Substitutions in a minibinder against a Listeria seeligeri DUF3958 family protein

Target, the DUF3958 family protein: MNEQQETNERDRRIFERNEQNYHEFRFRQEALFKRLDQFWYRDREMNAFLDNHYQDLRHMDQRVIHDLEEQTNQLQKSKRQLADKEDECLHQRLASFREVQ

Starting design, a minibinder of 81 residues: MSRRALAALVEQLAALMARVEKSFERRARKRKIPPKAARRAVKKFRVTTKAMDLWARALVDDDEDAYDELADALDELAEDE

Predicted structure:
Amino acid sequence: MNEQQETNERDRRIFERNEQNYHEFRFRQEALFKRLDQFWYRDREMNAFLDNHYQDLRHMDQRVIHDLEEQTNQLQKSKRQLADKEDECLHQRLASFREVQ
Amino acid sequence: MSRRALAALVEQLAALMARVEKSFERRARKRKIPPKAARRAVKKFRVTTKAMDLWARALVDDDEDAYDELADALDELAEDE
Repeated sequence: MNEQQETNERDRRIFERNEQNYHEFRFRQEALFKRLDQFWYRDREMNAFLDNHYQDLRHMDQRVIHDLEEQTNQLQKSKRQLADKEDECLHQRLASFREVQ
Repeated sequence: MSRRALAALVEQLAALMARVEKSFERRARKRKIPPKAARRAVKKFRVTTKAMDLWARALVDDDEDAYDELADALDELAEDE
């Protein structure tokens, strides 16, 4: 496995860890705000405060999700390009072998 | 997409959580609610902010120690549930 393939595999591991971290944060955020909404059920001003800030969090989450999707697309594109390069090298080796034969 | 771009977004999330923590604490003090419930919520906001700051640091520095501290902070959040 060459250095480009090793770098791609390392980047995928780092991305997977960061994706897992993001999903954990998102789960914990939703649980926290859900619990606070239930606790403050009858306090309309506190509920509005919590809902407004949860909306701000959701807007920021959309930006994080977009960034993670872009990283996934780039990693898949890079993996395909490396696989295509390997196929090209194999065909060149086979062509050279046939010429010797 | 660079780790720095994601780290900047995570830092903005941490700043938002810190503002929510402070405003929540003020509003809770003005209300007649059990202090234990208010302190528990403030702690959850605070630990979440700390974890987001650790994640941003880990992203920028590619810092395995920060990722380990992040895992500990996430476990702390899970234990309070």

The binder's three helices lay against a mostly helical site. Helix 1 followed the target from D67 past V64, M60 and L57 to F49. Helix 2 covered the hydrophobic target residues F25, L32, F33, L36 and F39, while helix 3 met a more polar stretch that included target R17 and N18. Every gain, loss and tie described here is a computational estimate, as is every structure; none was measured.

Candidate 1. The binder bearing L16K+R27L was predicted to underperform the running best, then the starting design. In helix 1, L16 had rested against target D56 and L57. Lysine kept both contacts, reached target M60, and added a salt bridge to D56 and a hydrogen bond to H53. Binder L27 still met target M46 and F49, and also E45. Partly burying a charge costs hydration, which may have outweighed the new polar bonds, but the two substitutions were not separated.

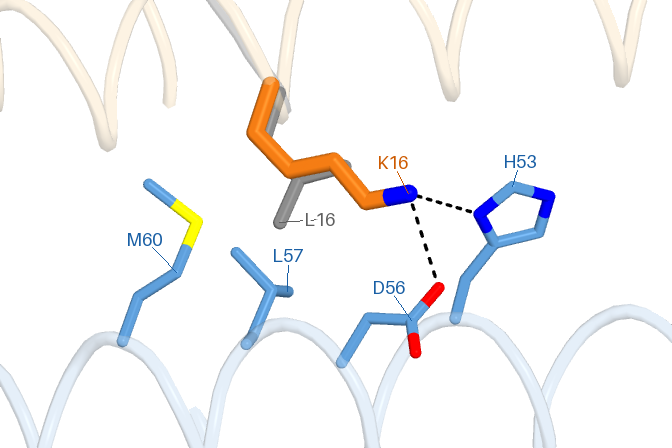
L16K beside target H53, D56, L57 and M60, with the old side chain gray, the new one orange and target residues blue. Throughout, dashed lines are the polar contacts of just the one model drawn; the discussion ignores those that don't recur across predictions.

Candidate 2. According to the prediction, I33L made the binder worse at holding the target. Either side chain touched target W40 from the loop after helix 1, but with leucine, binder R31 lost its own contact with that ring. Moving the side chain's branch point may have disturbed the loop's fit.

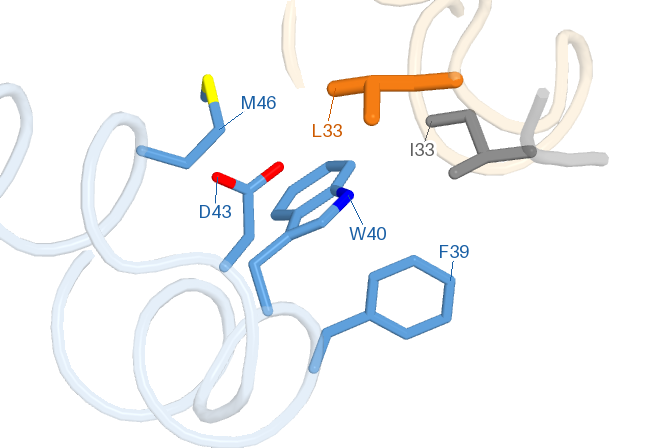
I33L with target F39, W40, D43 and M46.

Candidate 3. The change was L6N+E64T, and the computed verdict was strongly destabilizing for binding. L6 in helix 1 had leaned on target D67, and E64 in helix 3 had formed a salt bridge with target R17. The candidate could not be placed reliably, so its contacts were unknown. Losing the nonpolar side chain, the charge or both could have been responsible.

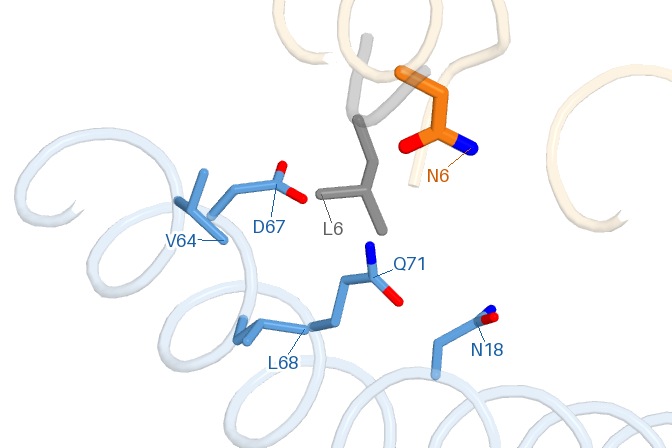
L6N laid onto the earlier design's pose, with target N18, V64, D67, L68 and Q71.

Candidate 4. L13Y+T48Q came out as a predicted gain. In helix 1, L13 had touched only target M60, whereas tyrosine also reached Y22, F25, L57 and V64 and hydrogen-bonded to Q29. In helix 2, T48 had grazed target F25; glutamine settled against F25 and Q29 and also hydrogen-bonded to Q29. Longer side chains with polar tips plausibly filled spare room while satisfying that amide, though neither could be credited alone. Both were carried forward.

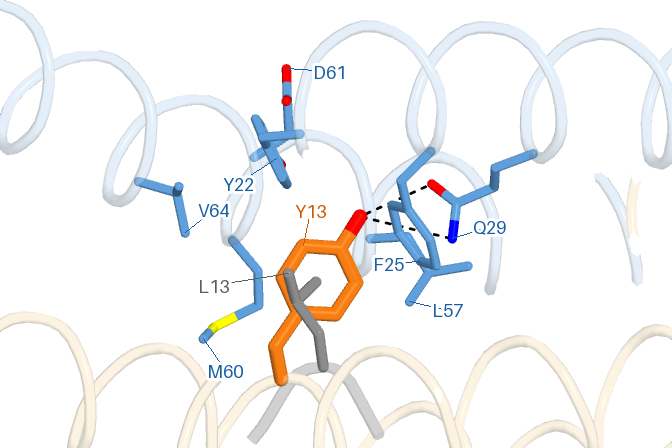
L13Y among target Y22, F25, Q29, L57, M60, D61 and V64.

Candidate 5. A5K against the running best was computed to be equivalent. Alanine in helix 1 had scarcely reached target D67, and lysine formed a salt bridge with target E70. An ion pair at the rim competes with water, which may be why it added nothing. Like any tie, it left the running best unchanged.

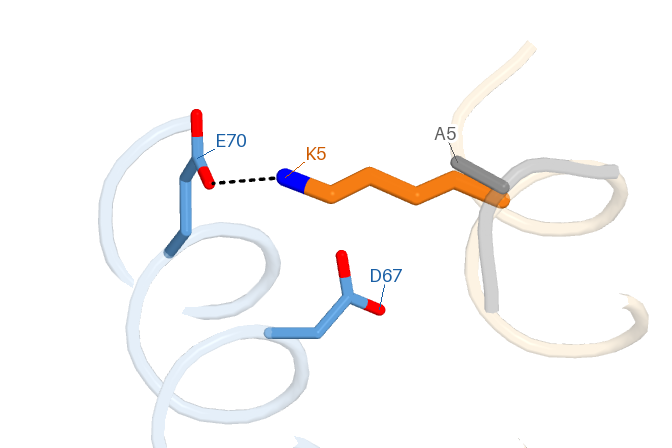
A5K near target D67 and E70.

Candidate 6. The binder bearing A5V+S23M fell far short of the running best in predicted binding. In helix 1, V5 found no lasting partner, while M23 extended serine's contact with target F49 to M46. Binder F24 meanwhile lost target M46, and binder L6 lost target D67. Methionine may have crowded its neighbour and shifted the helix, although valine could also have contributed.

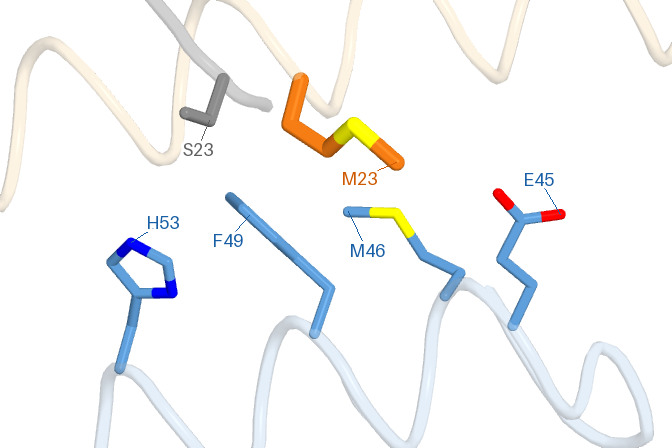
S23M with target E45, M46, F49 and H53.

Candidate 7. According to the prediction, S23M+L70I made the binder much worse at holding the target. M23 again met target M46 and F49, and binder L6 again left target D67. In helix 3, L70 had rested on target N21, but isoleucine only brushed N21 and F25. Two large losses sharing S23M cast suspicion on bulk at that position, though it was never tested alone.

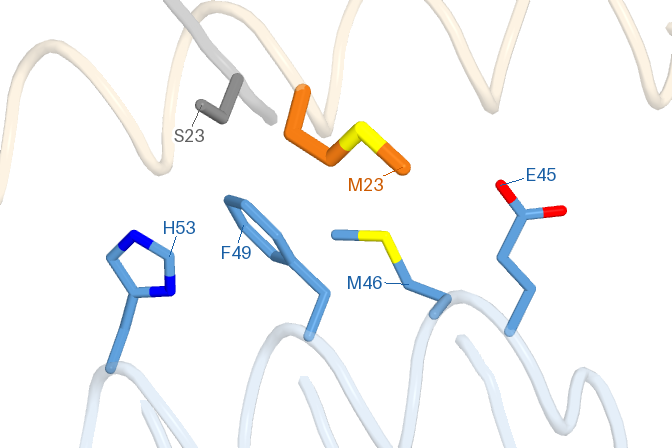
S23M in this candidate, beside target E45, M46, F49 and H53.

Candidate 8. For L74F, the computed verdict was neutral for binding. Leucine and phenylalanine in helix 3 touched the same target residues, N21, E24 and F25, while contacts elsewhere came and went. The position apparently had room for a ring but offered it no new partner.

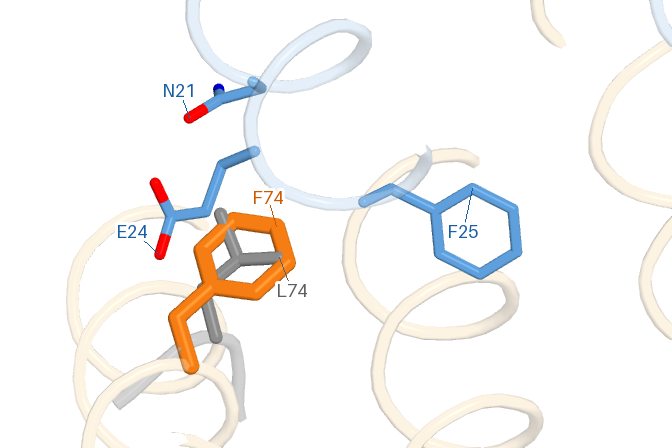
L74F against target N21, E24 and F25.

Candidate 9. L6I+F45M registered a large predicted loss. Binder I6 kept target D67 and added F15 and L68. In helix 2, F45 had nestled among target L32, F33 and L36, whereas methionine only skimmed the two leucines. A flexible chain probably filled this hydrophobic patch less well than the ring, though a cost from I6 could not be excluded.

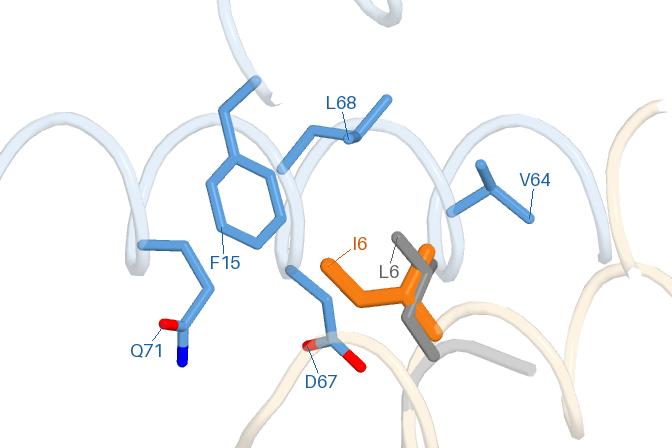
L6I with target F15, V64, D67, L68 and Q71.

Candidate 10. R31K+L70M against the running best was predicted to be equivalent. In the loop, K31 preserved arginine's salt bridges to target D43 and E45 and its contact with M46. Binder M70 met target N21 as leucine had. Keeping a positive charge by the acidic pair, and a nonpolar chain by N21, seemed sufficient.

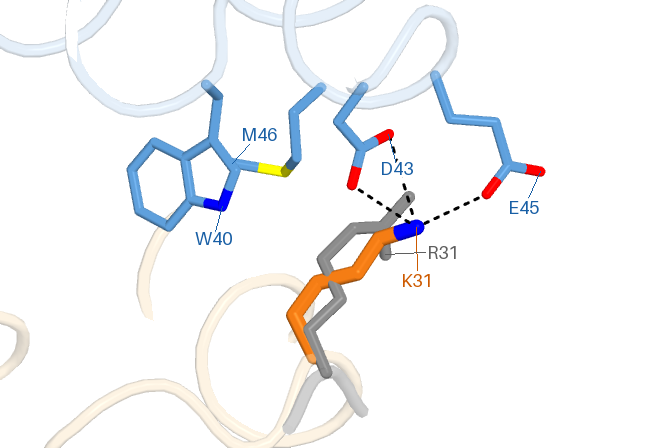
R31K near target W40, D43, E45 and M46.

Candidate 11. The binder bearing I33L+E81W was expected to perform like the running best. L33 lost isoleucine's steady contact with target W40. At the binder's end, E81 had formed a salt bridge with target R35; tryptophan instead lay against L32 and R35, with a backbone hydrogen bond to the latter. Since I33L alone had been unfavorable, tryptophan may have compensated, but the surrounding design had also changed.

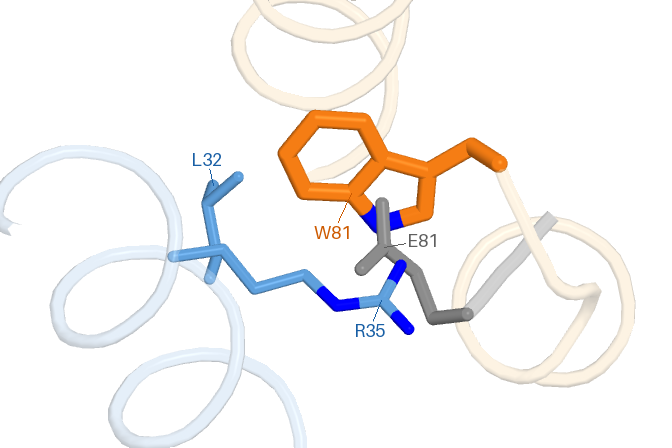
E81W with target L32 and R35, the old binder laid onto the new pose.

Candidate 12. According to the prediction, L6K+Y67E left the binder far less able to hold the target. K6 gave up leucine's contact with target D67 and found no stable replacement. In helix 3, binder Y67 had covered target R17 and N18 and hydrogen-bonded to N18. Glutamate formed a salt bridge with R17 but lost N18. Complementary charges appeared to be a poor exchange for close packing at one or both positions.

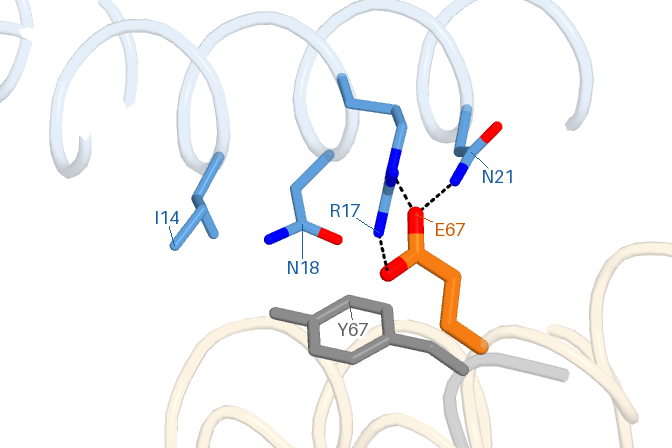
Y67E beside target I14, R17, N18 and N21.

Candidate 13. The change was L9T, and the computed verdict was stabilizing for binding. Threonine in helix 1 retained leucine's contacts with target R63 and V64 and added a hydrogen bond to D67. Its methyl and hydroxyl groups probably suited this border between nonpolar and charged surface. Other contacts shifted too: binder L6 gained target L68, binder M17 moved from target L57 to F25, and binder Y13 left target Y22 and F25. L9T was carried forward.

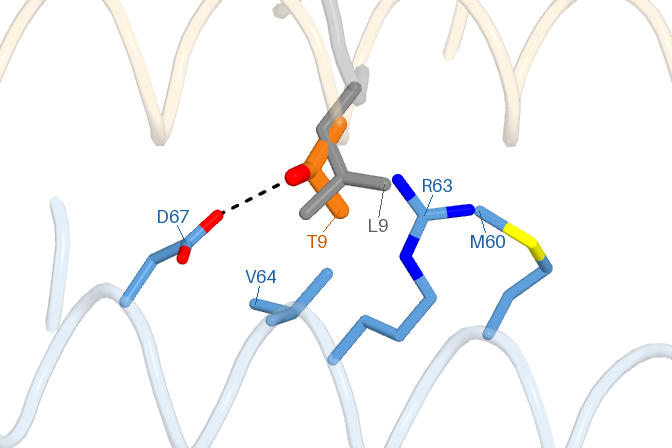
L9T with target M60, R63, V64 and D67.

Candidate 14. A41Q+K44G came out neutral in the prediction. In helix 2, A41 had hardly touched target L36, while glutamine met L36 and F39 and hydrogen-bonded to W40. Glycine removed the positive charge of binder K44 from beside target R35, but also most of its contact with target L32. Glycine tends to weaken helices as well, so benefits and costs may have cancelled.

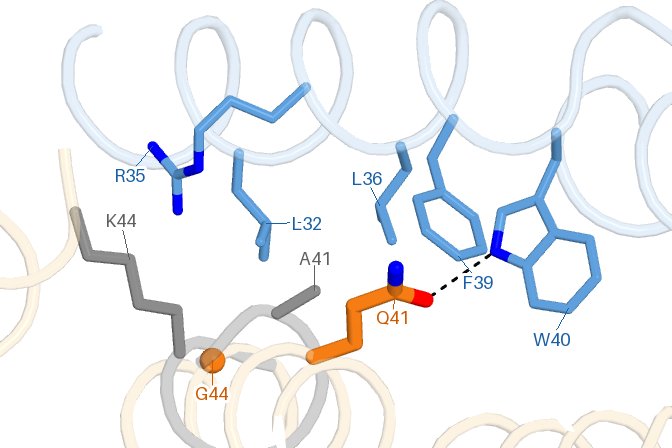
A41Q+K44G with target L32, R35, L36, F39 and W40.

Candidate 15. V20I against the running best was equivalent in modelled binding. Valine in helix 1 had touched target H53, and isoleucine reached L57 as well. The extra carbon seemed to fit without burying enough surface to matter.

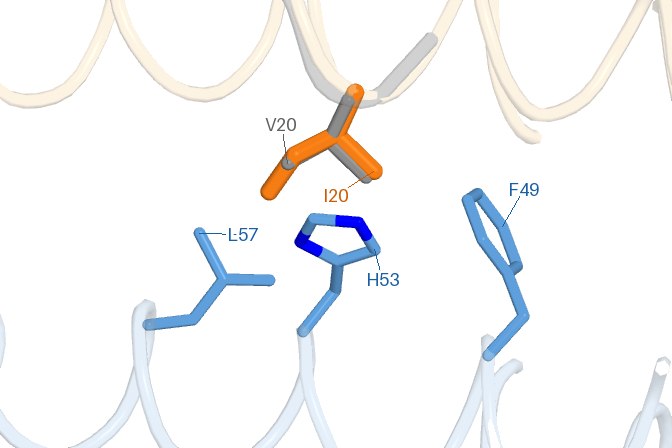
V20I near target F49, H53 and L57.

Candidate 16. The binder bearing K44F+Y67N was predicted to underperform the running best by a wide margin. F44 kept target L32, added R28 and removed the like charge near R35. Binder N67, however, scarcely reached target R17 and lost tyrosine's packing and hydrogen bond with N18. Together with candidate 12, this suggested that the tyrosine mattered, although both of its replacements came with another substitution.

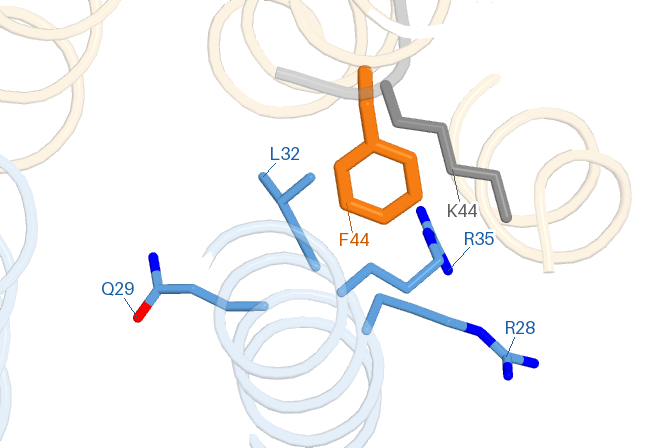
K44F beside target R28, Q29, L32 and R35.

Candidate 17. According to the prediction, R27L+A41Q made the binder no better or worse at holding the target. L27 kept arginine's contacts with target M46 and F49, and binder Q41 again met target L36 and F39 and hydrogen-bonded to W40. The contacts did not explain why these additions brought no gain. The tolerance of R27L here hinted that L16K had been the liability in candidate 1, though the backgrounds differed.

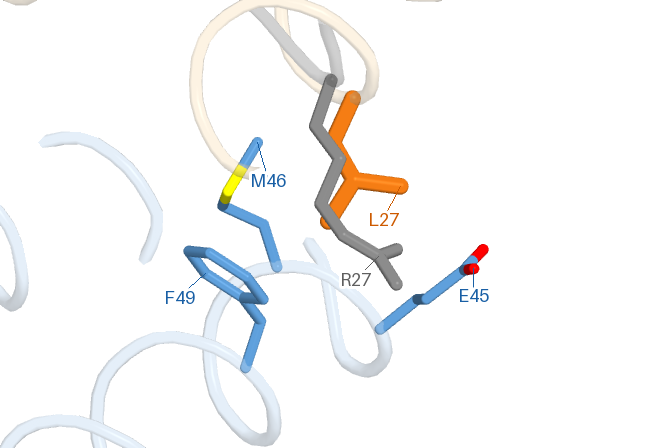
R27L with target E45, M46 and F49.

The overall best design carried L9T+L13Y+T48Q. It was predicted to bind far better than the start, and its interface was modelled with confidence.

Final sequence: MSRRALAATVEQYAALMARVEKSFERRARKRKIPPKAARRAVKKFRVQTKAMDLWARALVDDDEDAYDELADALDELAEDE

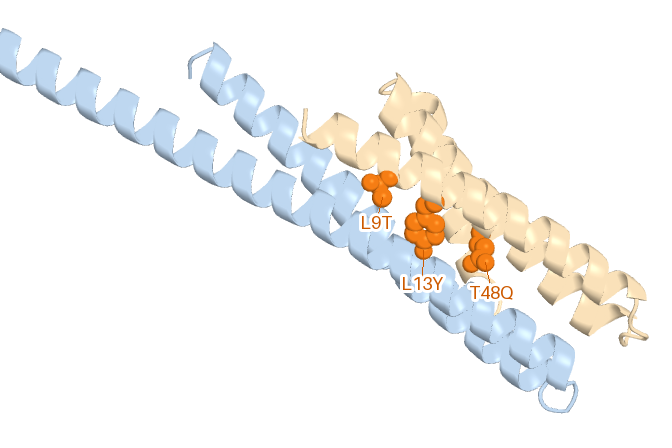
The final complex, with the target pale blue, the binder pale orange and the side chains of L9T, L13Y and T48Q as orange spheres.

The predictions favored a binder that covered the target's hydrophobic surface and offered uncharged hydrogen-bonding groups to its polar residues. At binder position 9, this meant a small hydroxyl-bearing side chain beside target D67. Tyrosine at 13 and glutamine at 48 were favored as a pair: in the final model, Y13 lay against target L57, M60 and V64 and hydrogen-bonded to Q29 and D61, while binder Q48 rested on target L32.

Aromatic binder residues carried much of the remaining interface, with F24 by target W40 and F49, F45 by target F33 and L36, and W55 and Y67 both hydrogen-bonded to target N18. F24 and W55 were never varied. The predictions also favored keeping binder leucines 6 and 16 and isoleucine 33, and accepted either arginine or lysine at 31, facing target D43 and E45.

The changes to avoid, inferred mostly from paired substitutions, were replacing binder L6, putting methionine at 23, and removing the ring at 45 or 67. Binder positions 20, 41 and 74 accepted larger side chains without evident benefit, and no candidate that introduced a charged side chain to make a new salt bridge improved predicted binding.